Nanobody designs against an endolysin

The starting design is a 120-residue nanobody whose three CDRs, with a little help from the framework, sit against a loop of an endolysin, an enzyme that cuts bacterial cell walls. Every structure and every effect on binding described here comes from computation, and none is measured.

Target sequence: MLVARPDPIGIVTACNGDTKDVYAGQRFTRDECRARLEQRLIEHAEPVLTCTPGLRGRTYQLAAAVSFAYNIGPRAYCGSTTARRFNAGDWRGACRAINESDNGRPQWVTAGGRVLPGLVKRRATERAICERGL

Starting design: QVQLQESGGGSVQAGGSLRLSCVASGSILSIQIMDWYRQAPGKQRELVAGIGTNGASYYGDFVKGRFTISRDNAKNTVYLQMDSLKPEDTAVYYCAADLGREGSGDPDYWGHGTQVTVSS

In silico complex, binder last:
């Protein structure tokens, strides 16, 4: 049950360099971001690692996947193109599928037929962190 | 079952304008997202624009403000206003529709396409 733990998007956003005034205005160095993401991953990683075990040891990809799965739900994550590509070792393709279909269409950005700008931004942030170190 | 019919294509000089229309019929109450794509000979199909039921829209990077998507839900019609046309915009333009299922992914239904040709 994900509702009992804080949404990891705040740390993901800060580590992407995509924020100001997040977590008391603190900016993170690369090493600080790695440590903070590792701490947060312990709290949310089990559902993600169950279906995408290859993410163990891939701090940025795991952090992105955890944030993504928290938002769309672990079941939807495990059935996603992102999860399938992680399991196939297609790291860049998995990250791209967080927000982009094979035809370049934004995905995971709607609710009830409405395109939600907040989800557009969230997916882009998650993709950016996913692509770090690749 | 959804059927999509494009119209408004044709030939125009560079710098000109065209307005494409796409009318949806059939099981239209289930349609949530409508898109325009294009495909030039020898190239992959690429997203031009899309629009949700709330009127929020997105565009392919190449559009750079030259095209505007809009939607008339009462007429089950989506439009693409194309201004400042360039020869590289020459392509078949396809209307597409999506039922808005989880994740959305690629569109579920496609029209037959309408040719746009832009002369130098």
């Amino acid at each position: 049950m994900l509702v009992a733990r804080p949404d990891p998007i705040g740390i993901v956003t800060a580590c992407n360099g995509d924020t100001k005034d997040v977590y008391a205005g603190q900016r993170f160095t690369r090493d600080e971001c790695r440590a903070r993401l590792e701490q947060r991953l312990i709290e949310h990683a089990e559902p993600v690692l169950t279906c995408t075990p290859g993410l163990r040891g891939r701090t940025y990809q795991l952090a992105a996947a955890v944030s993504f799965a928290y938002n769309i739900g672990p079941r939807a994550y495990c059935g996603s193109t992102t999860a399938r590509r992680f399991n196939a070792g297609d790291w860049r393709g998995a990250c791209r599928a967080i927000n982009e279909s094979d035809n370049g269409r934004p995905q995971w950005v709607t609710a009830g037929g409405r395109v939600l700008p907040g989800l557009v931004k969230r997916r882009a942030t998650e993709r950016a962190i996913c692509e770090r170190g690749l | 079952q959804v059927q999509l019919q494009e119209s408004g294509g044709g030939s125009v000089q560079a710098g000109g304008s065209l307005r494409l229309s796409c009318v949806a019929s059939g099981s239209i109450l289930s349609i949530q997202i409508m898109d325009w794509y294009r495909q030039a000979p020898g190239k992959q199909r690429e997203l031009v624009a899309g629009i949700g039921t709330n009127g929020a829209s997105y565009y392919g990077d190449f559009v750079k403000g030259r095209f505007t998507i809009s939607r008339d839900n009462a007429k089950n019609t989506v439009y693409l206003q194309m201004d400042s046309l360039k020869p590289e915009d020459t392509a078949v333009y396809y209307c597409a529709a999506d039922l808005g299922r989880e994740g959305s992914g690629d569109p579920d239904y496609w029209g037959h396409g309408t040719q746009v040709t832009v002369s130098s």

Residues are numbered sequentially along each chain, not by an antibody scheme. Target residues are always marked as such, and all others belong to the nanobody. Target R105 lies in the middle of the site, forming salt bridges with D35 and D98 and packing against I33 and P107. CDR2 lies along target G113, R114 and V115, while CDR3 hydrogen bonds to the stretch from target S101 to T110. Each mutant is made from the running best and compared with it.

The first mutant combines Q32P and P107K. Q32 in CDR1 hydrogen bonds to the backbone of target G113, and P107 in CDR3 packs on target R105. The pair scores far below the starting design, with no reliable pose. Proline cannot supply the glutamine's hydrogen bond, and lysine brings positive charge near an arginine, so either could be responsible.

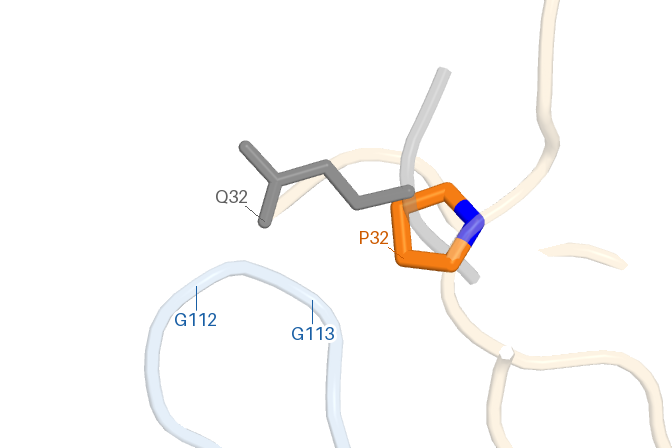
Q32P beside target G112 and G113, with the old side chain gray, the new one orange and target residues blue. In every panel, a dashed line is a polar contact in that particular model; the text counts only contacts that most of the models share.

N54M and D106S come next. N54 in CDR2 packs on target R114 and hydrogen bonds to the backbone of target V115, while D106 in CDR3 hydrogen bonds to target S101 and N103. Together the edits are expected to hurt badly. The complex is too uncertain to read, though both replace polar groups in use at the interface.

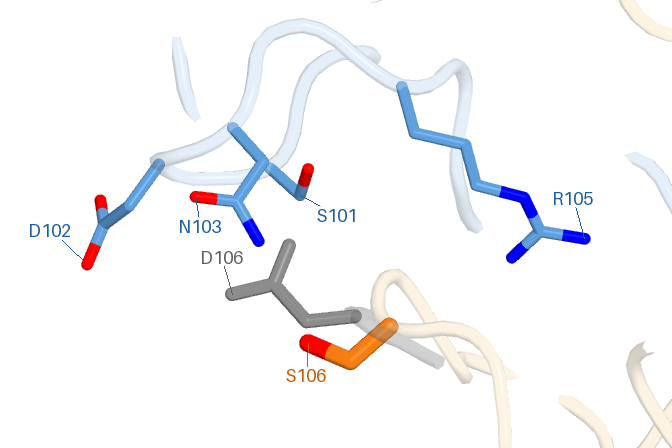
D106S with target S101, D102, N103 and R105.

S104G removes a CDR3 hydroxyl that hydrogen bonds to target T110. This mutant is predicted to bind more tightly and becomes the running best. The glycine only grazes target Q107, but the backbone of neighbouring G105 now bonds to that residue too. Added flexibility may let the loop settle in a way that outweighs the lost bond.

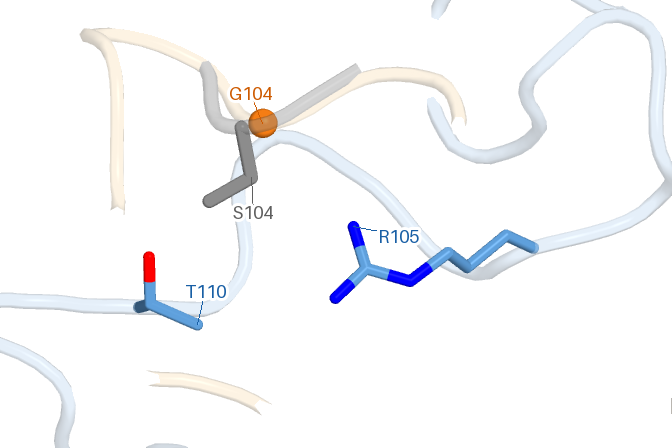
S104G with target R105 and T110.

D35T and G105S alter the CDR1 salt bridge to target R105 and the CDR3 glycine whose backbone bonds to target R105 and Q107. The result scores far below the running best, and no dependable pose emerges. Losing the charge and restricting the backbone are both plausible causes.

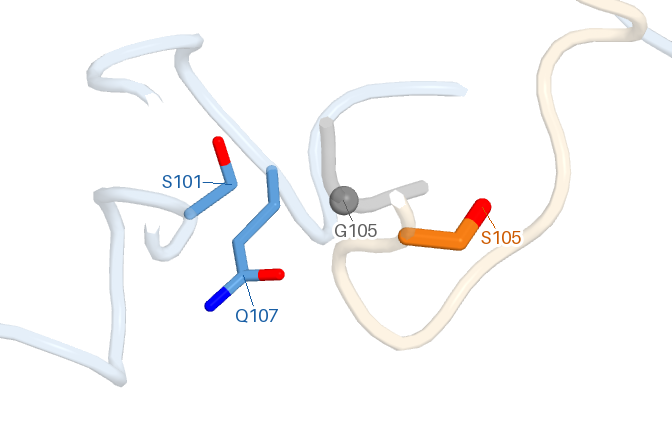
G105S with target S101 and Q107.

In CDR2, G52L is paired with T53P. G52 lightly brushes target G113 and V115, and T53 holds target G113 through backbone and side-chain hydrogen bonds. Predicted binding is much weaker, with no clear placement on the target. Leucine may not fit, and proline has neither a backbone NH nor a hydroxyl to offer.

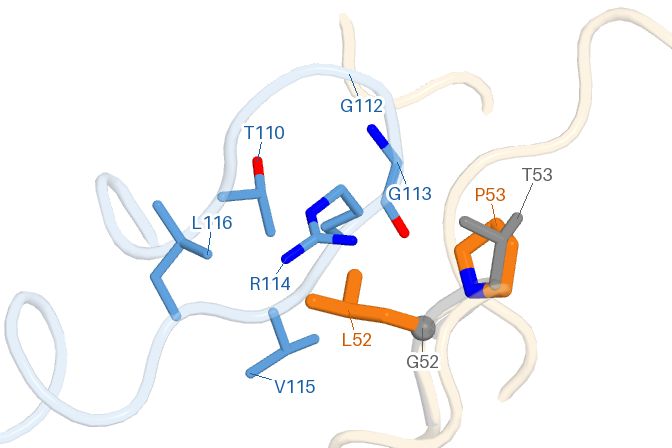
G52L and T53P laid onto the earlier design's pose, with target T110 and G112 to L116.

The following mutant carries I31L and A56V. I31 in CDR1 makes no steady contact, and A56 in CDR2 packs on target V115. It scores above the running best, so both edits are carried forward. L31 stays clear of the target and I33 loses its packing on target G113, but V56 reaches target P117 as well as V115. Fuller coverage of this hydrophobic patch is the likely gain, although the valine is not tested alone.

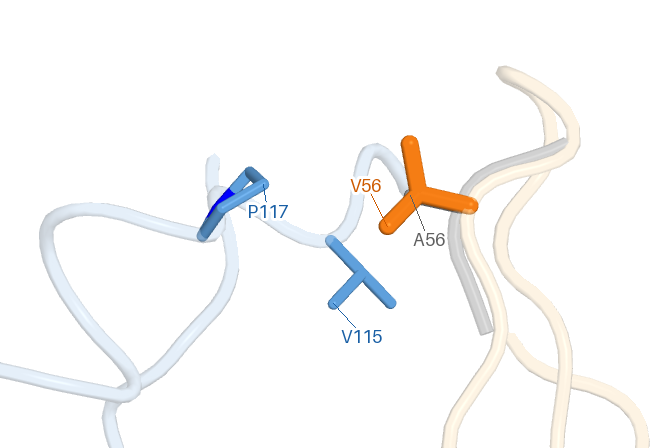
A56V with target V115 and P117.

D106W replaces the aspartate that bonds to target S101 and N103 while lying close to the like charge of target D102. The edit is expected to hurt severely. Tryptophan still packs on target N103 but makes none of those hydrogen bonds. Although Y58 gains contact with target R105, G105 and P107 let go of it, and G103 loses its backbone bond to target W108. The aspartate seems to anchor much of CDR3.

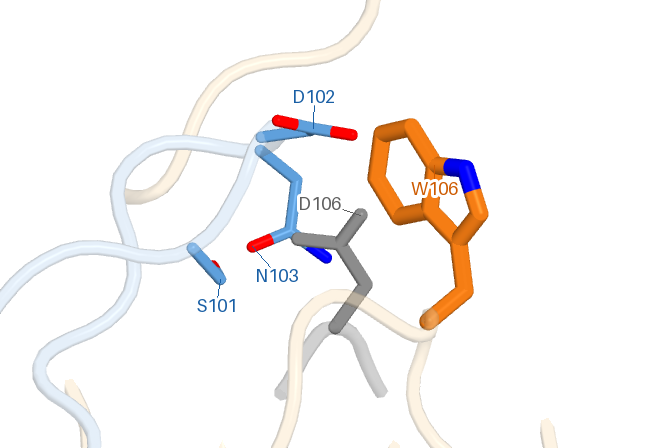
D106W with target S101, D102 and N103.

I33E and P107E put acids in place of two residues that pack on target R105, with I33 also touching target T110. The mutant is predicted to bind far more weakly and has no trustworthy pose. Acids might seem to suit an arginine, but D35 and D98 already pair with it, so these may crowd negative charge while removing nonpolar packing.

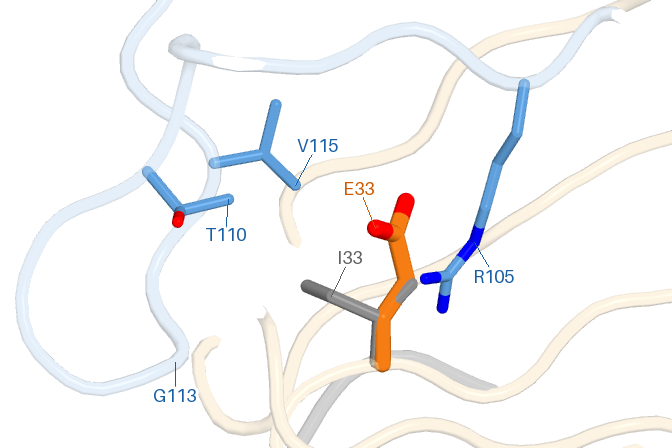
I33E laid onto the earlier design's pose, with target R105, T110, G113 and V115.

D106S returns, now with P107L, changing the hydrogen bond partner of target S101 and N103 and the proline against target R105. This combination scores far below the running best. Leucine packs on target N103 and R105, but serine only skims the arginine, and the backbone bond to it shifts from G105 to G104. The new packing apparently cannot replace the aspartate's bonds.

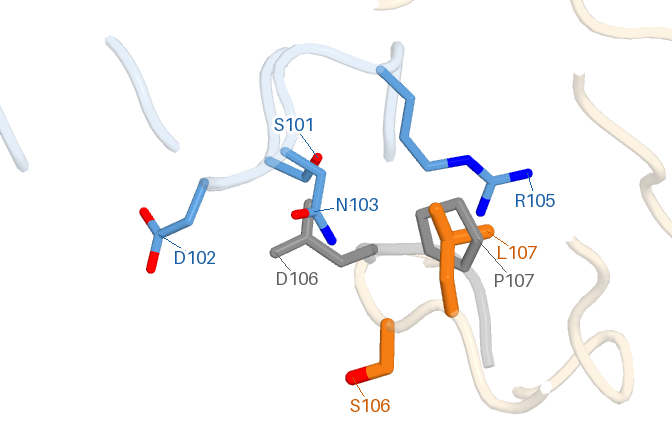
D106S and P107L with target S101, D102, N103 and R105.

V56I enlarges the residue on target V115 and P117, while D106Y again replaces the aspartate bonded to target S101 and N103. The two are expected to hurt. Isoleucine keeps the valine's partners, whereas tyrosine makes only glancing contacts and G105 loses its bond to target R105. Framework L47 gains contacts with target N103 to R105, yet the missing aspartate probably matters more.

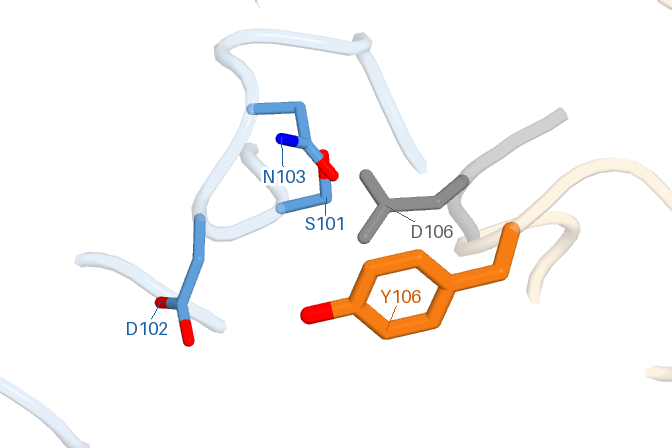
D106Y with target S101, D102 and N103.

G105V puts a branched side chain on the glycine whose backbone bonds to target R105. Weaker binding is predicted. That bond disappears, and I33 and D98 stop packing on the arginine, while framework R45 and L47 pick up bonds to target N103. Valine likely disfavors the backbone shape that glycine adopts here.

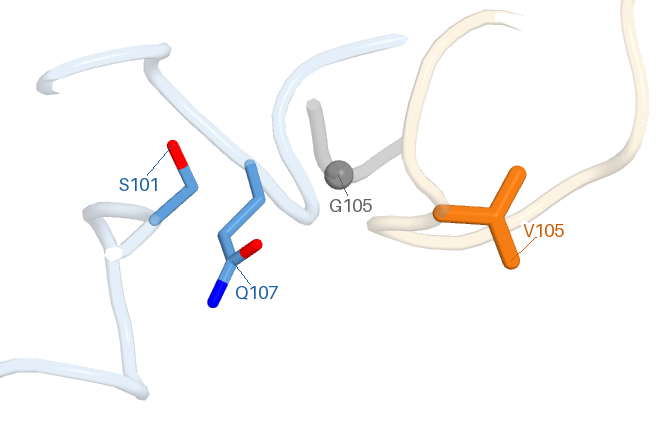
G105V with target S101 and Q107.

Y58G removes a CDR2 ring that packs on target P106, and G103W adds one where the CDR3 backbone bonds to target W108. The mutant falls far below the running best in the predictions, without a settled pose. Lost packing at one site or crowding at the other could explain it.

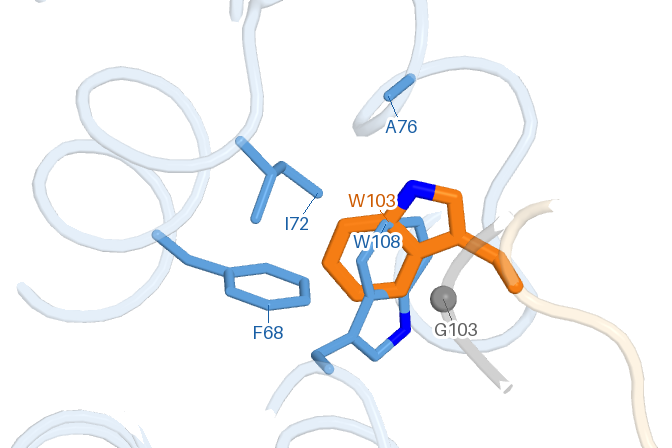
G103W laid onto the earlier design's pose, with target F68, I72, A76 and W108.

T53S and N54R change the CDR2 residues that hydrogen bond to the backbone of target G113 and V115. They are expected to hurt considerably. Both sets of bonds vanish, as does the one from Q32 to target G113. Serine makes only faint contact with target R114, and the new arginine packs against that same positive residue, so repulsion may help displace the loop.

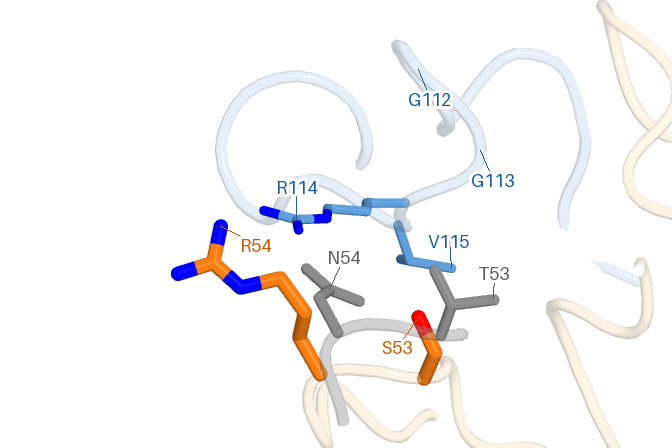
T53S and N54R with target G112, G113, R114 and V115.

G52A and G103A each add a methyl group, one near target G113 and V115 and the other at the backbone bond to target W108. Small as the edits are, the mutant scores far below the running best and cannot be placed with confidence. At least one position probably needs glycine's small size or backbone freedom.

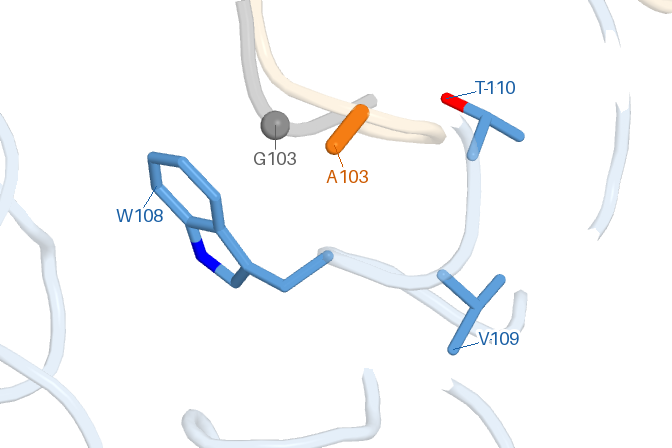
G103A with target W108, V109 and T110.

N54D turns the amide that packs on target R114 and bonds to the backbone of target V115 into an acid. Predicted binding is essentially unchanged, and the edit is not kept. Aspartate retains the packing but loses the hydrogen bond. Attraction to the arginine may compensate, though no salt bridge appears.

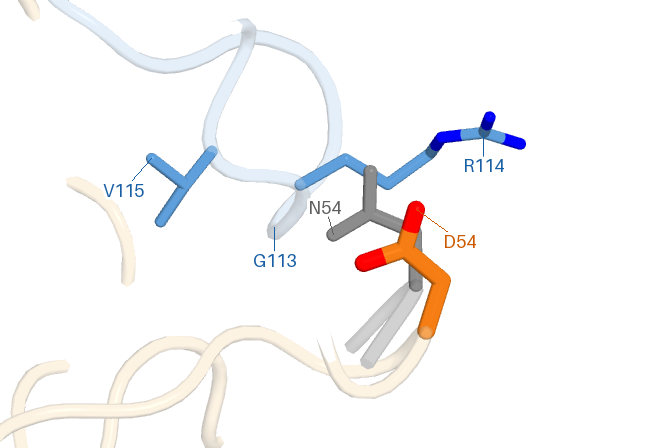
N54D with target G113, R114 and V115.

T53K and G105R put long positive side chains on the residues that bond to target G113 and target R105, respectively. This mutant is predicted to bind much more weakly. The nanobody's new arginine keeps the backbone bond, but K53 has no steady contact, and D106 loses its bond to the backbone of target N103. Losing the threonine's hold is a likely contributor.

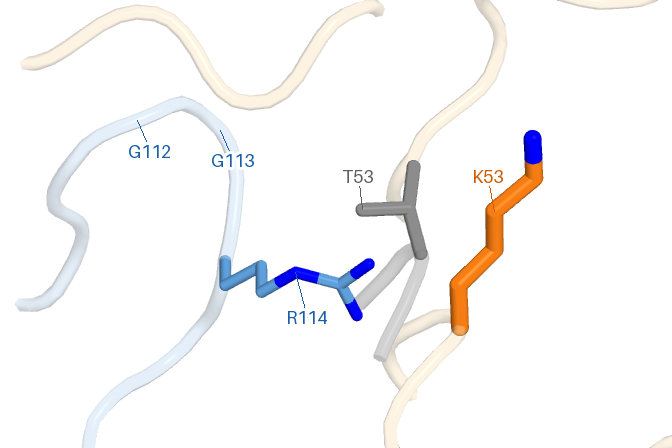
T53K with target G112, G113 and R114.

S30R in CDR1 and A97T at the base of CDR3 change residues with no steady target contact. The pair is expected to help and becomes the running best. Neither new residue contacts the target steadily either. Elsewhere, I33 regains target G113 and L47 packs on target G104, while D98 and E102 lose packing on target R105 and W108, respectively. The contacts do not explain the gain, which may reflect a shift in the loops.

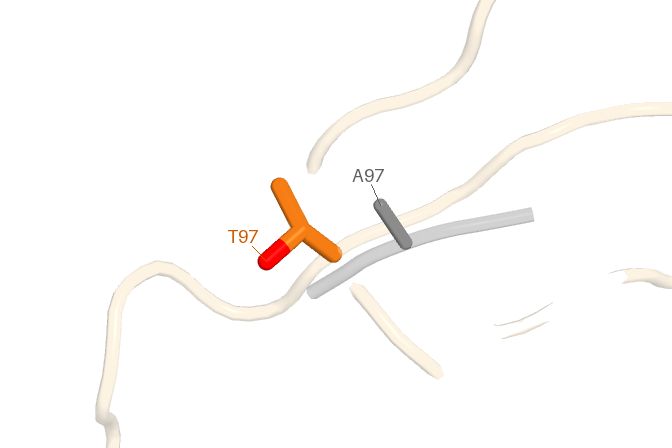
A97T, with no target residue close enough to be drawn.

That mutant is the best design overall. It carries S30R, I31L, A56V, A97T and S104G, and it scores far above the starting design, with a confidently modelled interface.

Final design: QVQLQESGGGSVQAGGSLRLSCVASGSILRLQIMDWYRQAPGKQRELVAGIGTNGVSYYGDFVKGRFTISRDNAKNTVYLQMDSLKPEDTAVYYCATDLGREGGGDPDYWGHGTQVTVSS

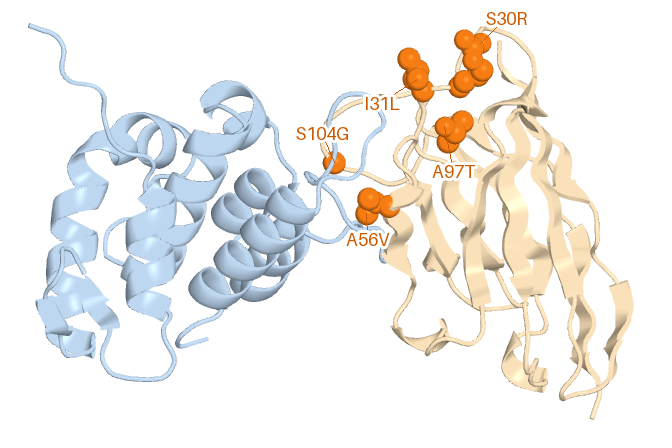
The final complex, with the target pale blue, the nanobody pale orange and side chains that differ from the start as orange spheres.

Against this target, the predictions favor a binder that surrounds target R105 with acids at 35 and 98 and with packing from L47, Y58 and P107. They favor aspartate at 106 to hydrogen bond with target S101 and N103, and glycines at 103 to 105, which seem to let the CDR3 backbone bond to target R105, Q107 and W108. In CDR2, they favor threonine at 53 against target G113, asparagine or aspartate at 54 beside target R114, and a modest hydrophobic side chain such as valine at 56 over target V115 and P117.

The clearest things to avoid, each predicted to hurt on its own, are tryptophan at 106 and valine at 105. Side chains at 52 or 103, positive charge at 53 or 54, and extra acids around target R105 also look unfavorable, though that evidence comes only from paired edits.